# Side-chain chemistry at an antibody interface with an ECM29-like protein

The site on the proteasome-associated ECM29-like protein of *Ceratocystis fimbriata* posed a problem of mixed chemistry. Its largely helical surface placed hydrophobic side chains among charged ones, so an antibody Fv had to cover the former without stranding the latter away from water. Every structure described here was predicted, and every verdict on binding was computed from those structures rather than measured.

Target sequence: MTEASSTSTEARELELVSKVEFAILNVATDEEKLQPLLTKYLTAFILKATSENVSVRVHVIQFTYKLQTFIKPPTIVLLVASLLDQLVKAESAVLKQLDVLFIRHSLPRLLPEQRHDLFPTLLVSMA

Starting Fv: VH: EVQLVESGGGLVQPGGSLRLSCAASGYTFSKYYMHWVRQAPGKGLEWVGYNMLLRGSINYNEKFKGRFTISSDKSKNTAYLQMNSLRAEDTAVYYCSRENYGFALDYWGQGTLVTVSS VL: DIQMTQSPSSLSASVGDRVTITCRASQAISYFLAWYQQKPGKAPKLLIYSADDLQTGVPSRFSGSGSGTDFTLTISSLQPEDFATYYCQEFYYMSGTFGQGTKVEIK

The predicted pose of the binder on its target:
């Protein structure tokens, strides 16, 4: 195999991304199964948009935009804390955009105090 | 009801070959990963490999690459493990097991014994 | 490759005891971990998936915890049917490495 070391890492990342994608697609219409899955794995999945491997980044970005077509707002509300933590630590513009995408899906369902707590972080991310 | 039934085990001499089968029923076979796991007498569980049936991705524990081949026949809802160049240390109960959406093996067959002995 | 190390290798306990088994991964594996129970002559049975989610039909005295590298299976009040060998397994990459197992025996 050409580039064996790099290809081995790429293959491992692609398999991880693919198994999460596979799991999400298989439960996409069953919110009771989808919600626990996303709660544990979504932020780690979208973090792979910062992978050194182009094929991994393309996979993650493409699927993330597909994913938003079937995620319901209650599911995203449960993710807000982990998405915010990732957004604050993010250095990649693409990663920030993906984190904000899902945080915006939760905004209509947040309590007023939760929205107030978000504003400083969201204002910084929009700068 | 999900059921997995292994078959094809038996006694074989060193250097021999054997093909194990795993007949699956009670679920959509092609939508799940199928794993092979073995357990030598008195020893722990050892992962052999899997087939991601939907996309046809097959991966092996590096220990078995070149000697063992994982395949399937979707029309028969059956997974296969072809074992070649068998050695005494390959003596074990071989299980097939389905990976669920929570990334765990939720259904297991009863296992089939392979004995490699002169 | 990911190595999974269980502790202890064996333990003796009495009915009613709280039992704790640990599993350590050689690198961070997020929540990609499962726990199994196996009794002699039987196939393993799934107890916990995704590190801390209880499988349907498993008694609530079983619980899992941890993420990243350090994981724990707890049996809050050991019952006679819980004397068995317990395994962890990772599902992080193109592997599914098991821990070496922990045998829980009658004291």

Numbering is sequential along each chain. Residues marked VH or VL belong to the antibody, and all others to the target.

In the starting model, VH Phe103 in CDR-H3 lay against Lys19, Val20, Ala23, Leu37 and Tyr41, while VL Phe32 in CDR-L1 covered Leu16, Val20 and Tyr41. Salt bridges joined VH Glu99 to Lys19, VH Arg55 to Glu21, and VL Asp52 and Asp53 to Lys40. Each step modified the best design so far and was compared with it.

## Step 1: VH Tyr33Trp; VL Ser50Tyr, Phe91Val and Met94Thr

These substitutions were predicted to weaken binding greatly and were discarded. VL Ser50 in CDR-L2 had hydrogen-bonded to Lys40 and Tyr41, where a tyrosine may have been too bulky. VH Tyr33 had bonded to Glu15, VL Phe91 to Lys19 through the backbone, and VL Met94 had contacted Ala11, Arg12 and Glu15. No reliable pose emerged, so the new contacts were unknown.

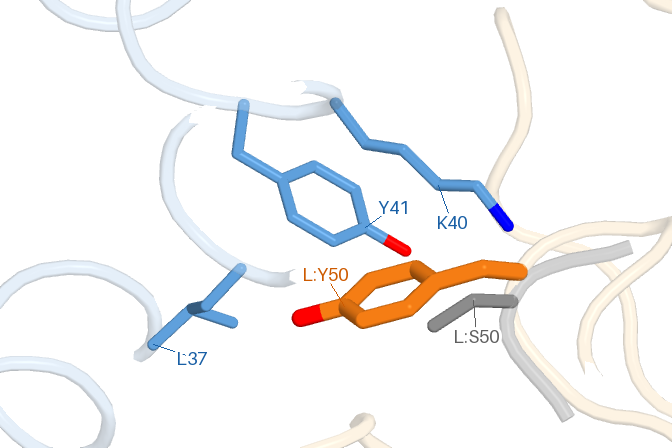
VL Ser50Tyr is overlaid on the earlier pose near Leu37, Lys40 and Tyr41, with the old side chain gray, the new one orange and target residues blue. Dashes in these pictures mark polar contacts in a single prediction; the text follows the consensus of the predictions, so the two can differ.

## Step 2: VH Tyr33Phe, Leu54Phe and Tyr101His; VL Phe91Met

The modelled interface improved, and this variant became the best design so far. VH His101 kept its predecessor's contact with Ala23 but exchanged Val27 for Asn26, a plausible neighbour for a small polar ring. VH Phe33 retained Lys19 while giving up Phe22 and the hydrogen bond to Glu15, against which VH Tyr50 and Met52 now packed. VH Phe54 stayed on Phe22, pairing aromatic rings, and VL Met91 preserved the backbone bond to Lys19. No single substitution could be credited.

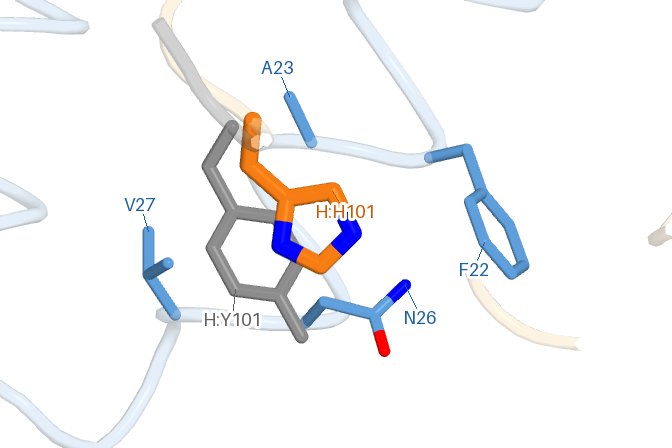
VH Tyr101His is shown with Phe22, Ala23, Asn26 and Val27.

## Step 3: VH Tyr50Gln and Phe103His; VL Tyr31Phe

Predicted affinity decreased sharply, and the set was dropped. VH Tyr50 had hydrogen-bonded to Glu15, and VL Tyr31 had rested on Lys40 and Tyr41. The variant could not be placed confidently, but histidine at VH 103 was plausibly too polar for the patch around Val20, Ala23 and Leu37.

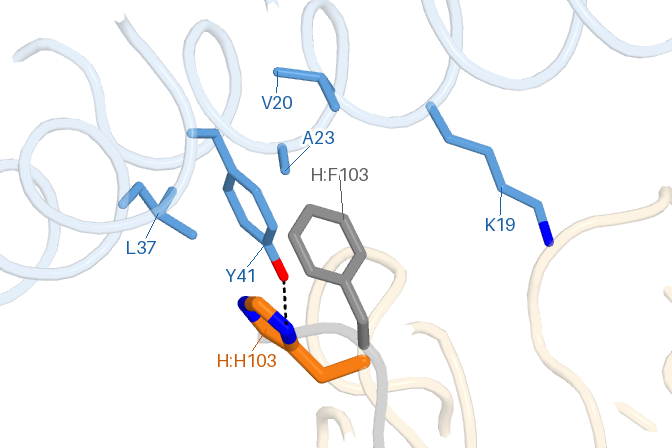
VH Phe103His is shown with Lys19, Val20, Ala23, Leu37 and Tyr41.

## Step 4: VH Phe33Tyr and Phe103Ala; VL Tyr31Lys

This combination gave a large predicted loss and was not retained. Its binding geometry was uncertain. Alanine at VH 103 would have left the hydrophobic patch largely uncovered, and lysine at VL 31 might have repelled Lys40. The substitution at VH 33 merely restored the starting residue beside Lys19.

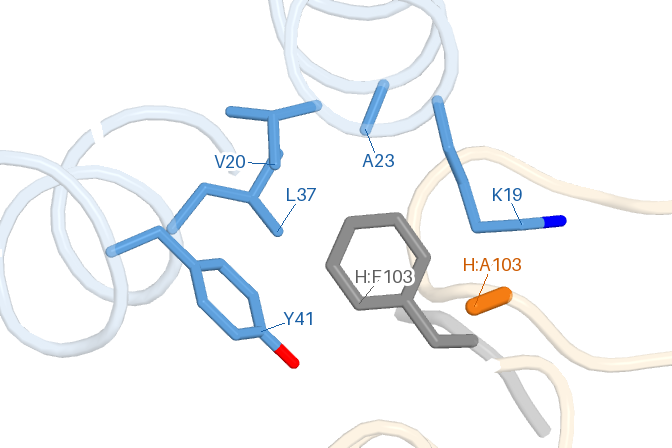
VH Phe103Ala is shown with Lys19, Val20, Ala23, Leu37 and Tyr41.

## Step 5: VH Arg55Tyr and Phe103Tyr; VL Tyr93Asp

The modelled interface deteriorated severely, leaving the step 2 design in place. VH Arg55 had by then lain against Ser18, and VL Tyr93 against Arg12. No dependable pose was obtained, but the added hydroxyl at VH 103 may have lacked room or a partner. Histidine, alanine and tyrosine there had all accompanied losses, suggesting a preference for phenylalanine, although none was tested alone.

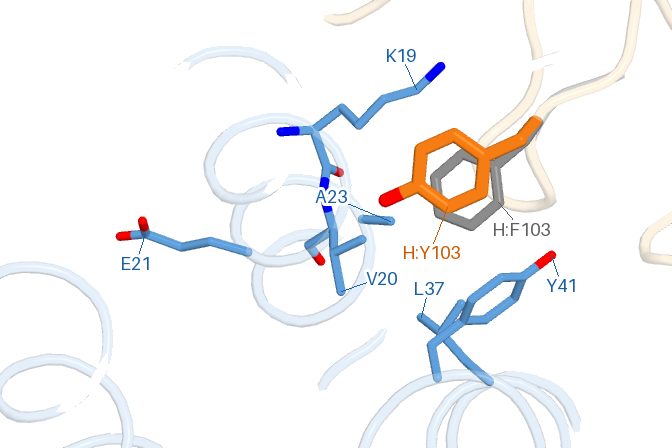
VH Phe103Tyr is overlaid on the earlier pose among Lys19, Val20, Glu21, Ala23, Leu37 and Tyr41.

## Step 6: VH Ser57Asn; VL Tyr31Phe and Phe32Tyr

Binding was predicted to weaken markedly, and none of the three was kept. VH Ser57 had hydrogen-bonded to Glu15, and VL Tyr31 had lain on Lys40 and Tyr41. VL Phe32 had packed against Leu16, Lys19, Val20 and Tyr41, where burying a hydroxyl could be costly, though the unresolved pose left this conjectural.

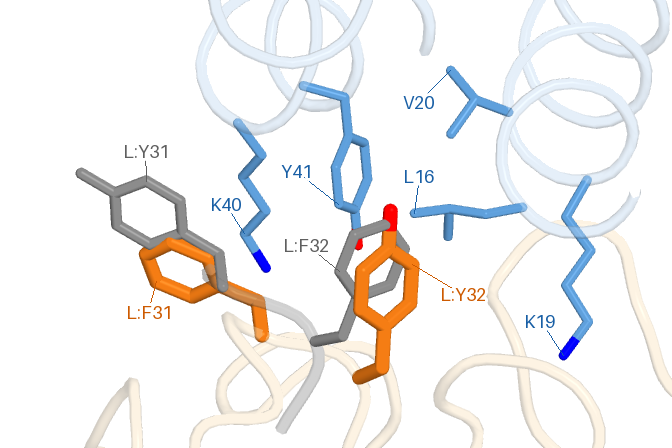
VL Phe32Tyr and Tyr31Phe are shown with Leu16, Lys19, Val20, Lys40 and Tyr41.

## Step 7: VH Tyr32Phe; VL Tyr93Asp

Predicted affinity increased, and both substitutions were carried forward. In CDR-L3, VL Asp93 kept the contact with Arg12 and added a salt bridge, offering a complementary charge that tyrosine lacked. VL Tyr92 also gained a backbone hydrogen bond to Lys19. VH 32, previously without steady contact, now only grazed Phe22. The salt bridge was the more evident explanation, though it was not isolated. Since the same aspartate had appeared in step 5, that loss probably arose from its companions.

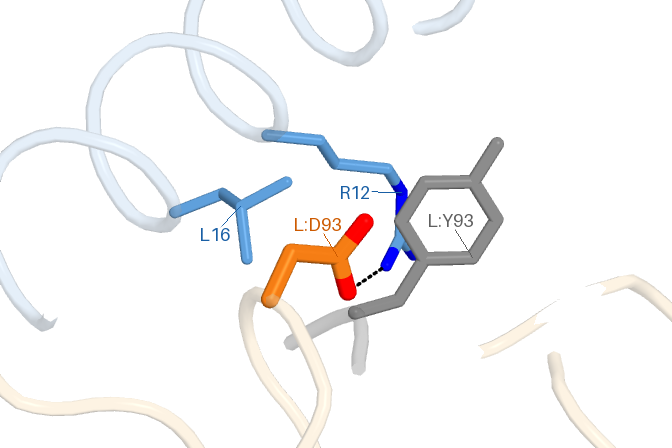
VL Tyr93Asp is shown with Arg12 and Leu16.

## Step 8: VH Phe54Arg; VL Ser30Thr, Tyr49Arg and Asp93Asn

A large predicted loss followed, and the step 7 design stood. The model gave no trustworthy arrangement, but neutral asparagine at VL 93 could not have maintained the salt bridge to Arg12, and arginine at VH 54 replaced a ring packed on Phe22. VL Ser30 and the framework residue VL Tyr49 had only brushed Tyr41 and Lys40, respectively.

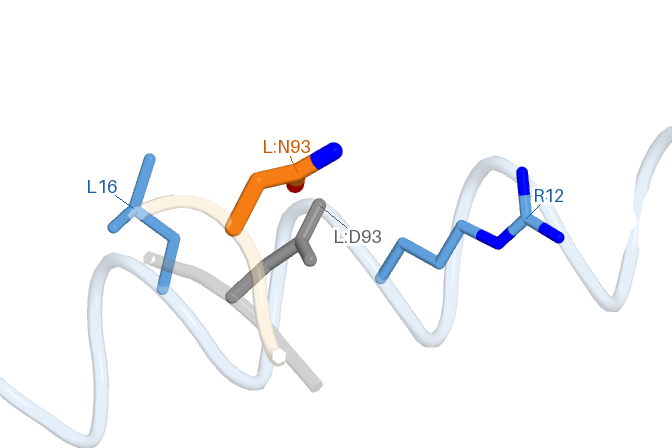
VL Asp93Asn is shown with Arg12 and Leu16.

## Step 9: VH Phe54Leu; VL Ser30Asn, Tyr31Met and Tyr92His

These substitutions greatly decreased predicted affinity and were set aside. VL Tyr92 had packed on Leu16, which histidine might cover less well, and VL Tyr31 had contacted Lys40 and Tyr41. Leucine at VH 54 had already been accommodated beside Phe22 in the starting design. With no settled pose, the cause remained open.

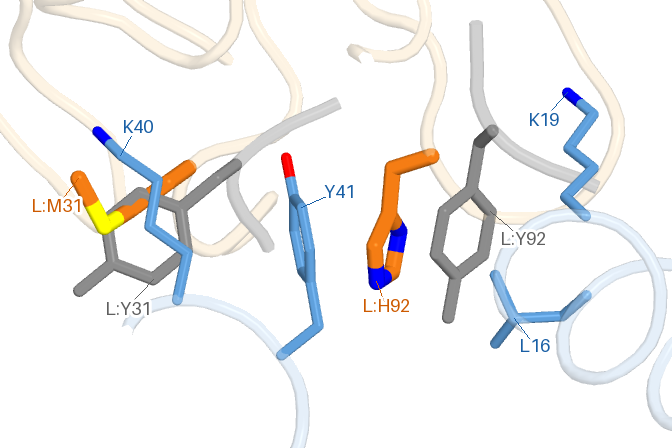
VL Tyr31Met and Tyr92His are shown with Leu16, Lys19, Lys40 and Tyr41.

## Step 10: VH Ser57Lys and Asn59Lys; VL Phe32Met and Asp53Val

The modelled interface deteriorated greatly, so the set was abandoned. VH Ser57 and Asn59 had both hydrogen-bonded to Glu15, and lysines, despite their complementary charge, may have been too long. Valine at VL 53 removed a carboxylate paired with Lys40, while methionine at VL 32 removed the ring covering Leu16, Val20 and Tyr41. The new contacts could not be established.

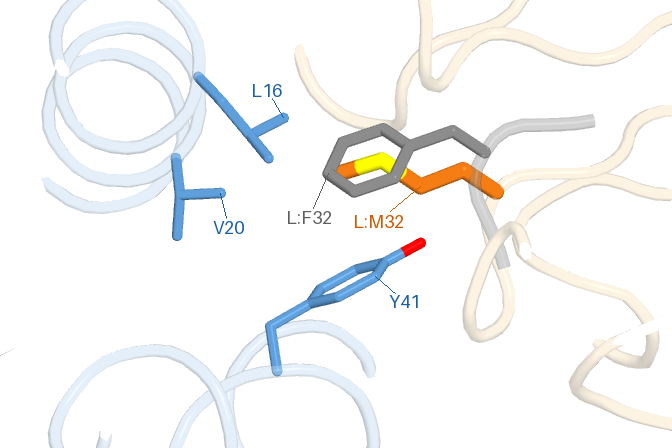
VL Phe32Met is shown with Leu16, Val20 and Tyr41.

## Step 11: VH Arg55Leu; VL Tyr31Asp

This pair was predicted to weaken binding substantially and was not adopted. Leucine could not reproduce the hydrogen bond that VH Arg55 had by then made to Ser18. Aspartate at VL 31 might have attracted Lys40, but would also have added negative charge near VL Asp52 and Asp53. The pose was too uncertain to separate these possibilities.

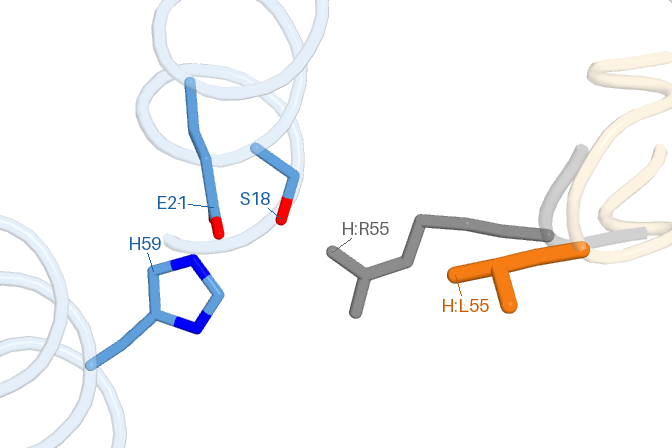
VH Arg55Leu is overlaid on the earlier pose near Ser18, Glu21 and His59 of the target.

## Step 12: VL Tyr31Gly and Ser50Asn

Predicted affinity fell steeply, and both substitutions were discarded. The original residues had both engaged Lys40 and Tyr41, and the variant found no convincing placement. Glycine may have loosened CDR-L1, while asparagine, like tyrosine earlier, may have exceeded the space available at VL 50.

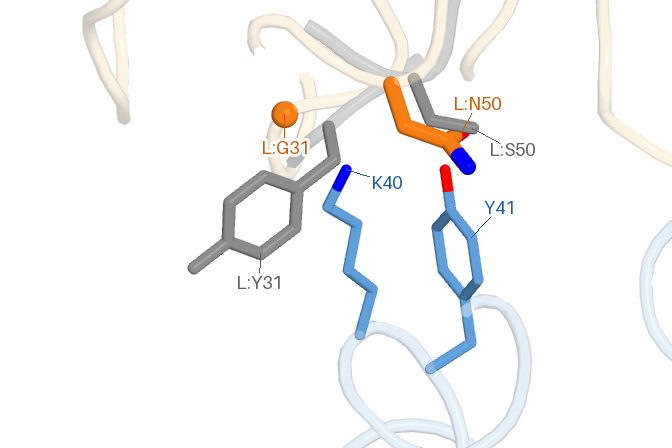
VL Ser50Asn and Tyr31Gly are overlaid on the earlier pose beside Lys40 and Tyr41.

## Step 13: VH Ser57Asp; VL Phe32Leu and Tyr49Trp

The result was a large predicted loss, and the step 7 design was retained. No pose was well supported. Aspartate at VH 57 would have set a like charge against Glu15, and leucine at VL 32, though hydrophobic, lacked the flat ring that had spanned Leu16, Val20 and Tyr41. Tryptophan at VL 49 enlarged a residue at the margin of the interface.

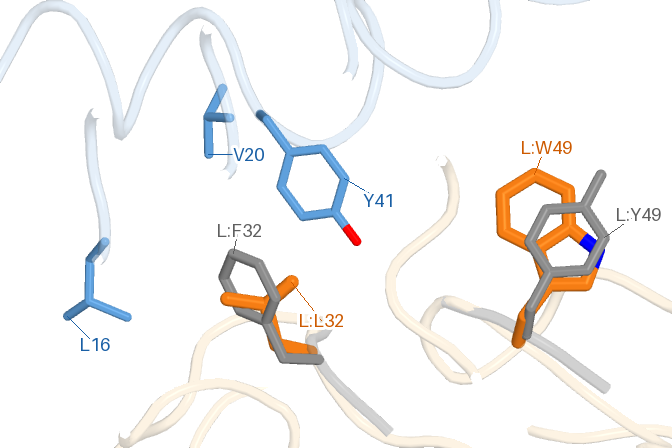
VL Phe32Leu and Tyr49Trp are shown with Leu16, Val20 and Tyr41.

## Step 14: VH Met52Phe and Arg55Lys; VL Tyr31Ser

These substitutions were predicted to strengthen binding and were kept. In CDR-H2, VH Phe52 packed on Ser18, Lys19 and Phe22, whereas methionine had contacted Glu15. VH Lys55 preserved the hydrogen bond to Ser18 and added a salt bridge to Glu15. VL Ser31 still contacted Lys40 and Tyr41 and restored a backbone hydrogen bond to Tyr41, so a ring was unnecessary there. VL Asp93 also reached Leu16. Broader packing and the new charge pair plausibly contributed, but their shares were unknown.

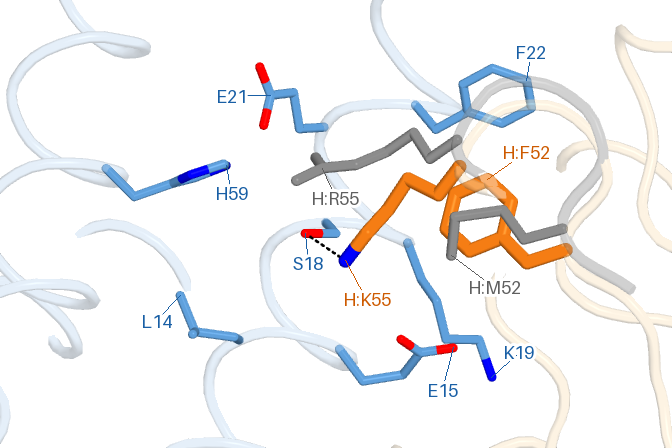
VH Arg55Lys and Met52Phe are shown with Leu14, Glu15, Ser18, Lys19, Glu21, Phe22 and His59 of the target.

## The resulting design

The best design overall combined steps 2, 7 and 14. Its interface was modelled with confidence, and its predicted binding was far stronger than that of the starting Fv.

Final Fv: VH: EVQLVESGGGLVQPGGSLRLSCAASGYTFSKFFMHWVRQAPGKGLEWVGYNFLFKGSINYNEKFKGRFTISSDKSKNTAYLQMNSLRAEDTAVYYCSRENHGFALDYWGQGTLVTVSS VL: DIQMTQSPSSLSASVGDRVTITCRASQAISSFLAWYQQKPGKAPKLLIYSADDLQTGVPSRFSGSGSGTDFTLTISSLQPEDFATYYCQEMYDMSGTFGQGTKVEIK

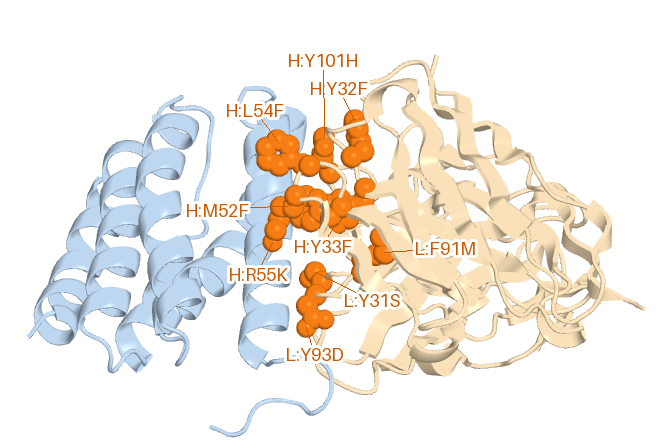
The whole final complex is shown with the target pale blue, the binder pale orange and side chains that differ from the start as orange spheres.

## What the predictions favored

The predictions favored phenylalanine at VH 103 and VL 32, covering the surface formed by Leu16, Val20, Ala23, Leu37 and Tyr41, with further rings at VH 52 and 54 against Phe22. Around this core they favored matched charges: VL Asp93 for Arg12, VL Asp52 and Asp53 for Lys40, and VH Lys55 for Glu15. Glu15 also took hydrogen bonds from VH Tyr50, Ser57 and Asn59. Serines at VL 31 and 50 suited Lys40 and Tyr41, while Lys19 engaged VL 91 and 92 through backbone hydrogen bonds.

The changes to avoid, on these predictions, were replacing either core phenylalanine, even with tyrosine, enlarging VL Ser50 or VH Ser57, and removing charged or hydrogen-bonding partners of Arg12, Ser18 and Lys40. Because substitutions were always made together, these preferences remained inferences from combinations.